The target is a thioesterase family protein from a Bacteroidales bacterium: MKPSLTIDLHLEKKIKSEAKHSAMSYGSGLVDVFSTPAMVAHMEQTCNELLLEHMEETETSVGIEICVKHVKATPIGDYITCKAKITEIVKNKITFSVESYDSKGKIGEGIHKRAIINKELFLQGLKN

The starting design is a 64-residue minibinder: GELRFVLDEDGRFRPVSAEDDIDDDDVVARVRSYRDADGNLVFHASVRLEYAARFTPAAALRLQ

Here is the predicted structure of the unmutated complex.
Amino acid sequence: MKPSLTIDLHLEKKIKSEAKHSAMSYGSGLVDVFSTPAMVAHMEQTCNELLLEHMEETETSVGIEICVKHVKATPIGDYITCKAKITEIVKNKITFSVESYDSKGKIGEGIHKRAIINKELFLQGLKN
Amino acid sequence: GELRFVLDEDGRFRPVSAEDDIDDDDVVARVRSYRDADGNLVFHASVRLEYAARFTPAAALRLQ
């Protein structure tokens, strides 16, 4: 973990919602809308990206908790922005607030927690 | 609904059923989703750090 890793670091990450993000593609519905799993994945990706410049080259992060609500349906083709902010750092565990927005407003919010770990330990965990 | 996961003999995440007699200390991951009073979909997933490399919350949502 680098010394630059501090509370209140933030990142916004914008994506275009596409067919691969649809509730139909995730099997969760018959309507062509941005799915809850896609929102969760985008939130996780945003938090991981925020950490990249604040981790050593020998480190990676893994998601250990997410607690969010999805408050609004978004048509496919609209843009989604995730706003992530570091709210707590305890040893190697980083807590984020996350908010997601479409062109008309907020669509979801909550918290995400990640752990920064050694890359070799991460790869070893995949082989078990 | 809530899913609780244990490791099977192959080290894969196996959801616990009502018929299983397992210790809570053996639970390695939990996934819960529900509608709150305002109708919002709430999703909560957690995994023990030792097993986090193999856990994908977004994929676990599809099991709900």
């Amino acid at each position: 973990m680098k010394p630059s890793l501090t509370i209140d670091l933030h990142l916004e990450k914008k994506i275009k919602s596409e067919a691969k993000h649809s509730a139909m593609s995730y099997g969760s519905g018959l309507v062509d809308v941005f799915s809850t799993p896609a929102m969760v994945a985008h939130m996780e990706q945003t938090c991981n990206e925020l950490l990249l410049e604040h981790m050593e080259e020998t480190e990676t992060s893994v998601g250990i908790e997410i607690c969010v609500k999805h408050v609004k349906a978004t048509p496919i083709g609209d843009y989604i922005t995730c706003k992530a902010k570091i709210t707590e750092i305890v040893k190697n565990k980083i807590t984020f607030s996350v908010e997601s927005y479409d062109s008309k407003g907020k669509i979801g919010e909550g918290i995400h927690k990640r752990a920064i770990i050694n890359k070799e330990l991460f790869l070893q965990g995949l082989k078990n | 609904g809530e899913l609780r996961f244990v490791l099977d003999e192959d080290g894969r995440f196996r959801p616990v059923s009502a018929e299983d007699d397992i210790d809570d200390d053996d639970v390695v991951a939990r996934v819960r989703s529900y509608r709150d009073a305002d109708g919002n979909l709430v999703f909560h997933a957690s995994v023990r750090l030792e097993y986090a490399a193999r856990f994908t919350p977004a994929a676990a949502l599809r099991l709900q």

The binder's fourth strand lies along a target strand, forming backbone hydrogen bonds with the target's I64, I66, V68 and H70. The binder's next loop reaches target V62 and F122, and its helix rests against target Y26, T36, P37 and E44. All structures and outcomes here are computed predictions, and no binding has been measured.

Is L41V with V47L an upgrade over the starting design? No, it is predicted to be a large downgrade. Both binder strand positions keep their backbone hydrogen bonds but lose their packing, against target T36 and I64 respectively, and binder P57 leaves target E44 and I66. Strand pairing alone seems insufficient.

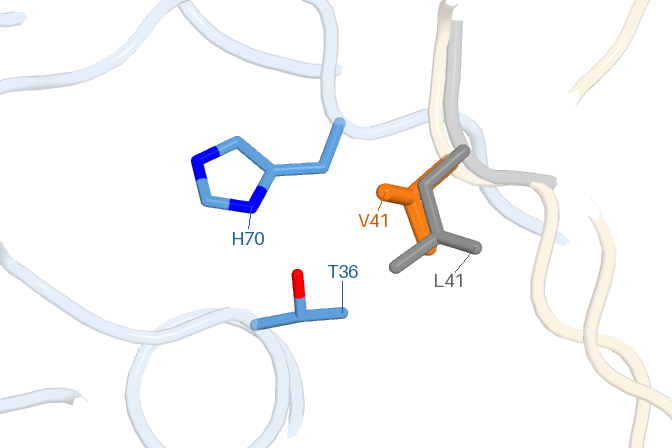
L41V is shown beside target T36 and H70, with the old side chain gray, the new one orange and target residues blue. Each close-up shows one of several predicted models, with close polar atoms joined by dashes; a bond that most other predictions lack is treated as absent in the text.

Is the binder worse after A52L and A58I? Yes, it is predicted to bind far worse. These alanines, in the loop and helix, touch target V62 and P37 respectively. Larger side chains may not fit there, though the candidate cannot be placed reliably enough to tell.

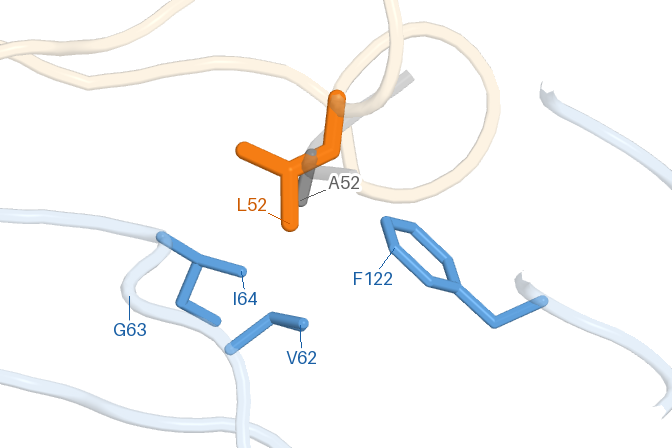
A52L is shown with target V62, G63, I64 and F122.

What's the verdict on F43L, L49A and R62Q? Unfavourable, with weaker predicted binding. The binder's strand loses the ring that lies against target V40 and I66, its shortened loop residue gives up target A115 and only grazes I64, and its helix lets go of target Y26. Any of these losses could contribute.

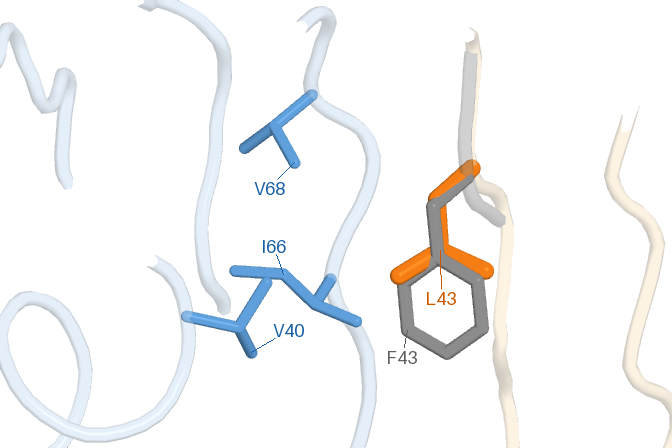
F43L is shown with target V40, I66 and V68.

Does A45S enhance binding to the target? Yes, predicted binding improves, and this candidate becomes the current lead. Serine adds a small hydroxyl group to the strand and keeps the backbone bond to target I66. Binder R54 gains contact with target L126, but the local contacts do not explain the benefit.

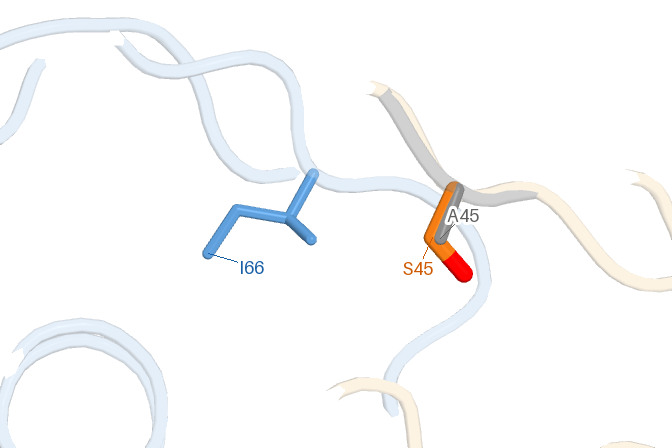
A45S is shown beside target I66.

Are N40D, H44R and L49P an upgrade over the current lead? No, they are a predicted downgrade. Aspartate preserves the contact with target V71. Arginine still touches target C67 but loses histidine's hydrogen bond to E65, despite its complementary charge, and binder S46 also parts from that glutamate. In the loop, proline keeps target I64 but loses A115.

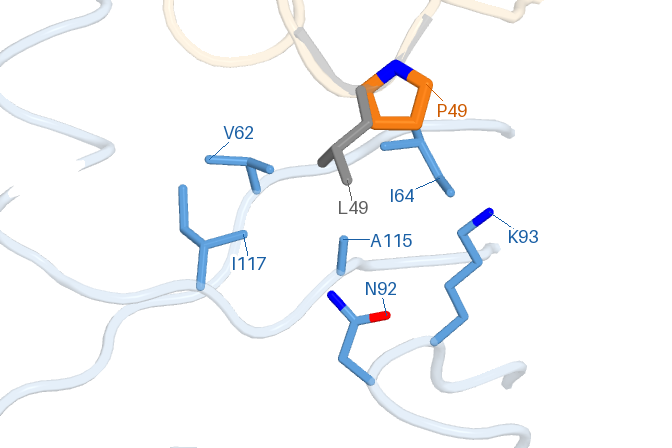
L49P is shown with target residues including I64, A115 and I117.

Is the binder worse after L61R and R62A in its helix? Yes, modelled binding weakens. Leucine touches target T36 and P37, whereas arginine keeps only P37, and the new alanine makes no lasting contact with target Y26. Binder P57 also loses its partners, suggesting that the helix sits less well.

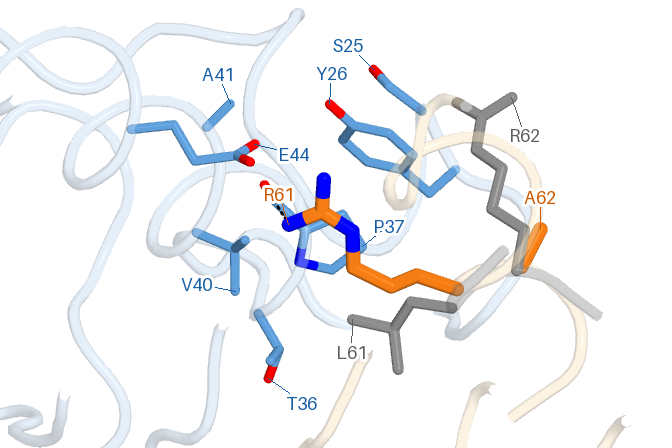
L61R and R62A are shown with target residues including Y26, T36 and P37.

What's the verdict on S46I with R62A? Favourable: predicted binding improves, and both join A45S in the current lead. Isoleucine lies against target E65 as serine does, and this time alanine keeps the contact with target Y26. Isoleucine branches close to the backbone, a shape that suits strands and may steady this one, but its effect is not isolated.

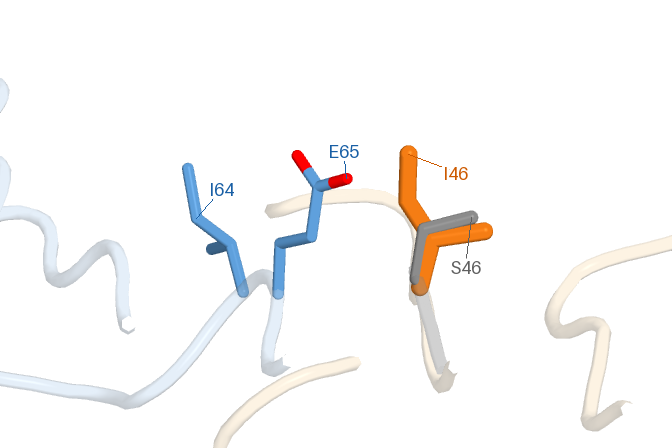
S46I is shown with target I64 and E65.

Does the candidate with H44R, V47N and A52V enhance binding? No, it sharply reduces predicted binding. The original residues meet target E65 and C67, I64, and V62 respectively, and no dependable arrangement emerges for their replacements. Putting polar asparagine beside target I64 or crowding the loop could each be costly, as could losing histidine's hydrogen bond.

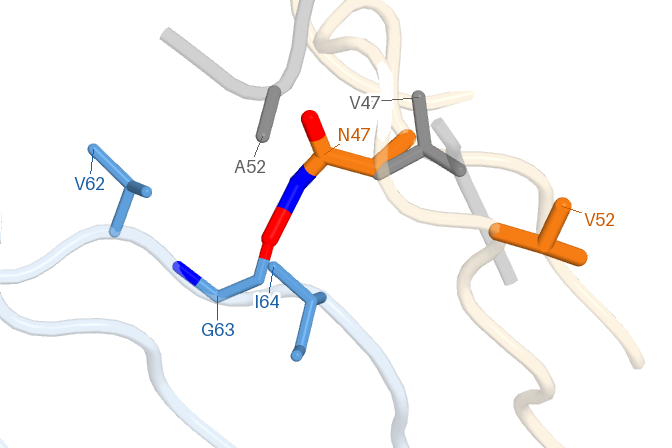
V47N and A52V are shown with target V62, G63 and I64.

Is L49W with P57D an upgrade? No, it is a large downgrade in the prediction. The binder shifts, and the bulky tryptophan meets target I117 instead of I64. Aspartate loses proline's contacts with target E44 and I66, perhaps repelled by the glutamate, while binder A58 and L61 also lose contacts farther along the helix.

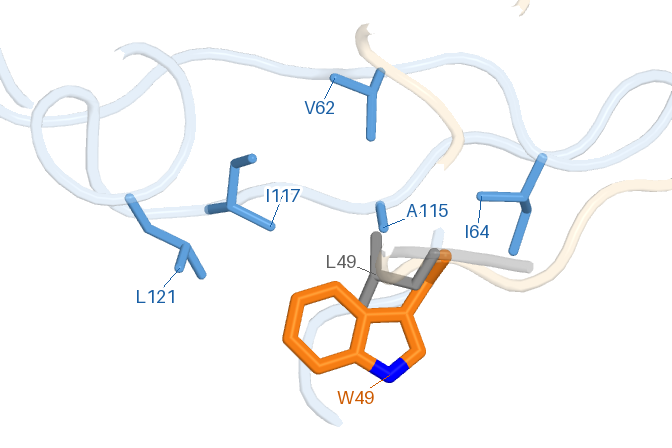
L49W is shown with target residues including I64, A115 and I117.

Is the binder worse after L41P and V47Q? Yes, it is expected to bind far worse. Proline keeps the backbone bond to target H70 but loses the packing against T36. Glutamine retains target I64 and adds a hydrogen bond to the backbone of target G63, and further contacts appear elsewhere. The contacts explain the drop poorly, though proline's poor fit to strands may matter.

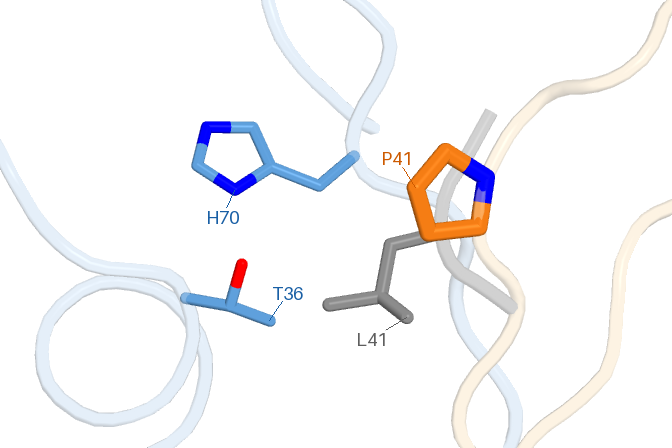
L41P is shown with target T36 and H70.

What's the verdict on V47L with R54K? Unfavourable, with much weaker predicted binding. In the current lead, valine fits against target I64, while the loop arginine touches target L126 and hydrogen bonds to the backbone of N128. Both substitutions look conservative, yet the candidate has no trustworthy placement. V47L also features in an earlier large loss, which casts suspicion on it without proving the case.

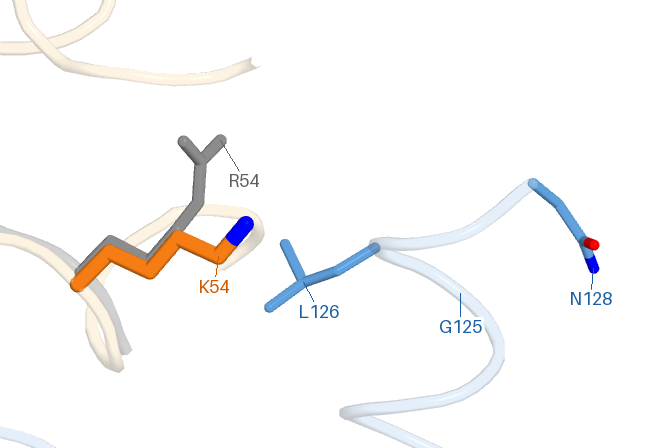
R54K is shown with target G125, L126 and N128.

Does the candidate with F43Y and A53F enhance binding? No, it reduces predicted binding. Tyrosine preserves the contacts with target V40 and I66. The new loop phenylalanine reaches target V62 and L126 as well as F122, but binder R54 loses L126. Touching more residues is no guarantee of a better fit.

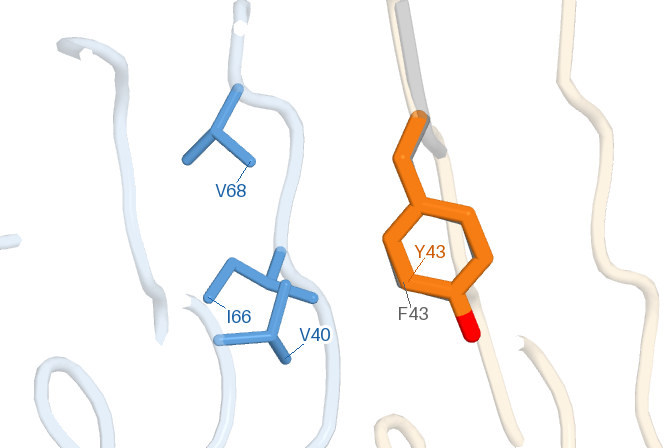
F43Y is shown with target V40, I66 and V68.

Is F43L alone an upgrade over the current lead? No, it is a predicted downgrade. Leucine keeps the backbone bond to target V68 and the contact with V40, but no longer reaches I66. With no other substitution involved, the likely cause is hydrophobic packing lost and not replaced.

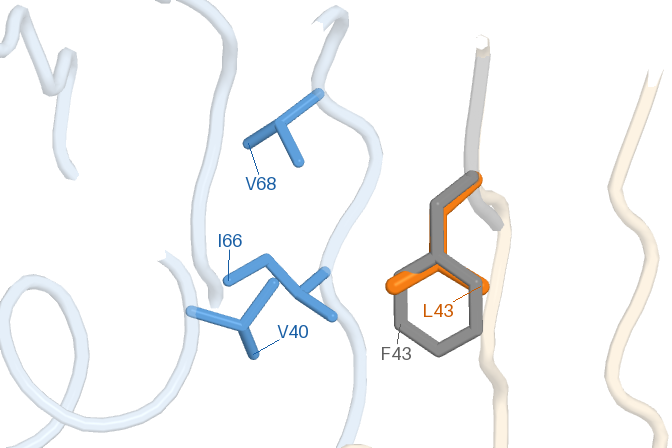
F43L is shown beside target V40, I66 and V68.

Is the binder worse after F43V, E50F and A52G? Yes, computed binding is far weaker. The small valine reaches neither V40 nor I66 on the target. In the loop, phenylalanine only brushes target F122, while glycine gives up the packing against target V62 and probably adds flexibility.

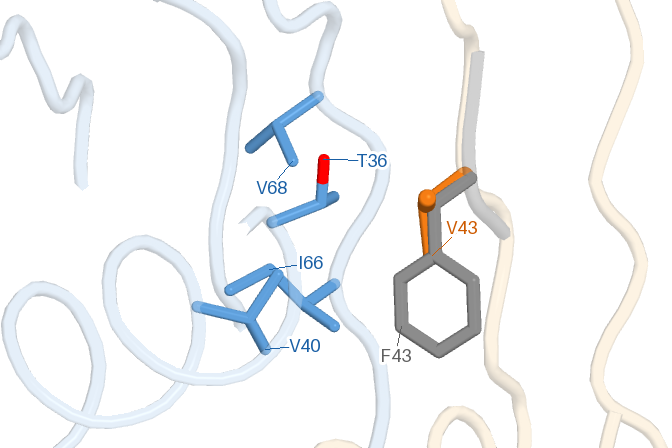
F43V is shown with target T36, V40, I66 and V68.

What's the verdict on V47A? Unfavourable, with weaker binding expected. The backbone bond to target I64 survives, but alanine no longer packs against that residue. Binder A52 picks up a contact with it, apparently without making up for valine's two lost methyl groups.

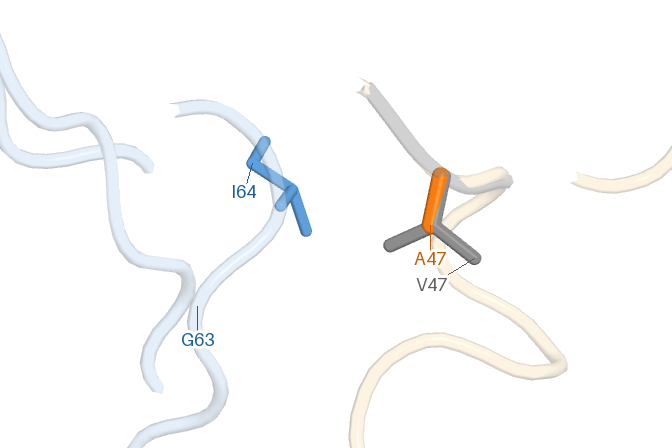
V47A is shown with target G63 and I64.

Does the candidate with N40Q, H44F and A58L enhance binding? No, predicted binding falls steeply. The original residues touch target V71, E65 and C67, and P37 respectively, and the new complex is too uncertain to read. Phenylalanine cannot supply histidine's side-chain hydrogen bond, and leucine may crowd the helix, but these remain inferences.

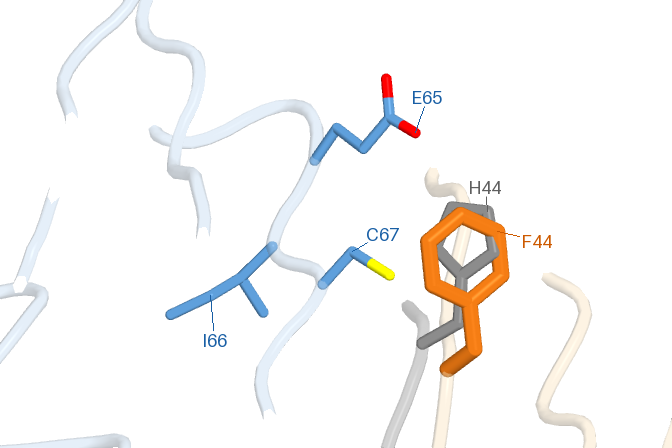
H44F, laid onto the earlier design's pose, is shown with target E65, I66 and C67.

Is F43Q with H44E an upgrade? No, it is predicted to be a large downgrade. No reliable binding arrangement is found. If the strand stayed in place, polar glutamine would face the target's hydrophobic V40 and I66, and glutamate would sit beside the like charge of target E65, both plausible penalties.

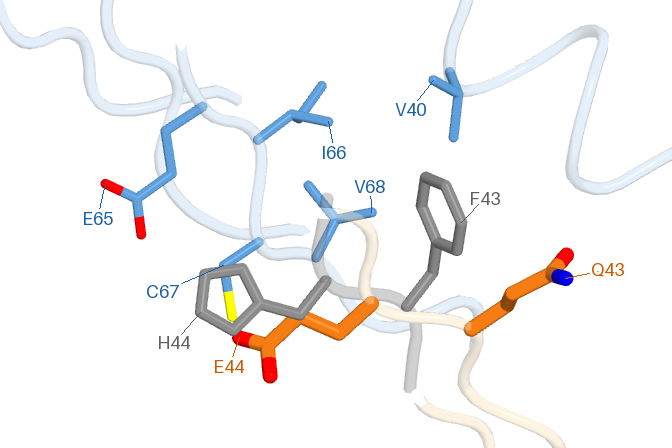
F43Q and H44E, laid onto the earlier design's pose, are shown with target V40 and E65 through V68.

Is the binder worse after L41V, F43I and Q64L? No, it is predicted to bind better, and this candidate becomes the current lead. Both strand positions keep their backbone bonds. Binder V41 gives up target T36, while I43 trades target V40 and I66 for T36 and V68. Binder L61 moves from target T36 to V40, so the hydrophobic side chains seem to share out the surface anew. Binder L64, like the glutamine it replaces, has no lasting target contact. No substitution can be credited alone.

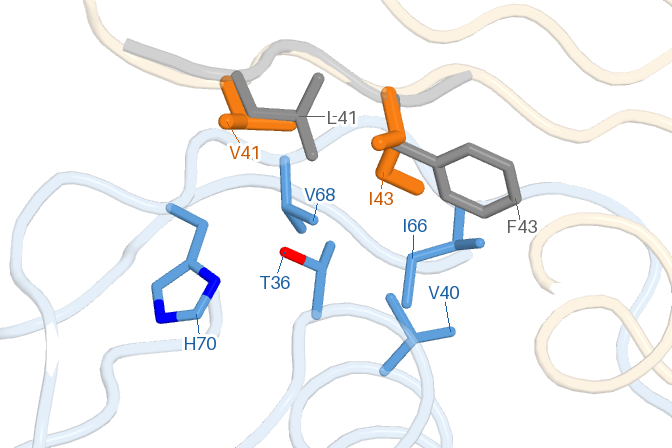
F43I and L41V are shown with target T36, V40, I66, V68 and H70.

The best design overall carries L41V, F43I, A45S, S46I, R62A and Q64L, and is predicted to bind far better than the start: GELRFVLDEDGRFRPVSAEDDIDDDDVVARVRSYRDADGNVVIHSIVRLEYAARFTPAAALALL

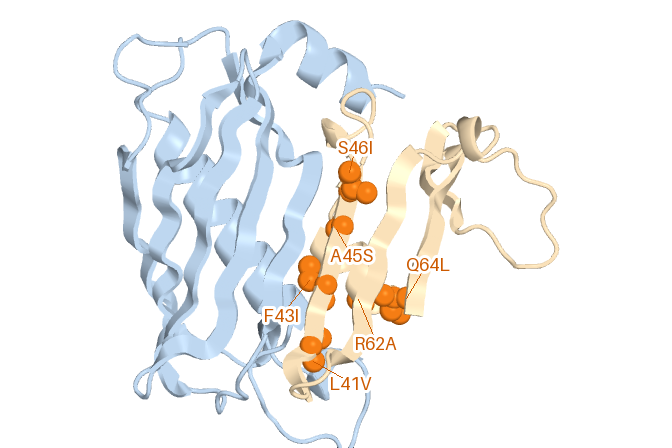
The whole final complex is shown with the target pale blue, the binder pale orange and the side chains that differ from the start as orange spheres.

Against this target, the predictions favour a binder strand paired along target I64 to H70, with side chains that also fit. Binder position 47 does best with valine against target I64. Position 43 suits a substantial hydrophobic residue: phenylalanine beats leucine, and isoleucine works in the company of V41 and L64. The favoured strand also has histidine at 44 to hydrogen bond with target E65, serine at 45 and isoleucine at 46.

Beyond the strand, the predictions favour keeping alanine at binder positions 52, 53 and 58, R54 near target G125 and L126, P57 against target E44 and I66, and L61 over target P37 and V40. They argue against trimming V47 to alanine. Less certainly, since these changes come in combinations, they also argue against enlarging those alanines, putting proline in the strand, placing polar side chains on the hydrophobic patches, or setting acidic ones beside the target's E44 and E65.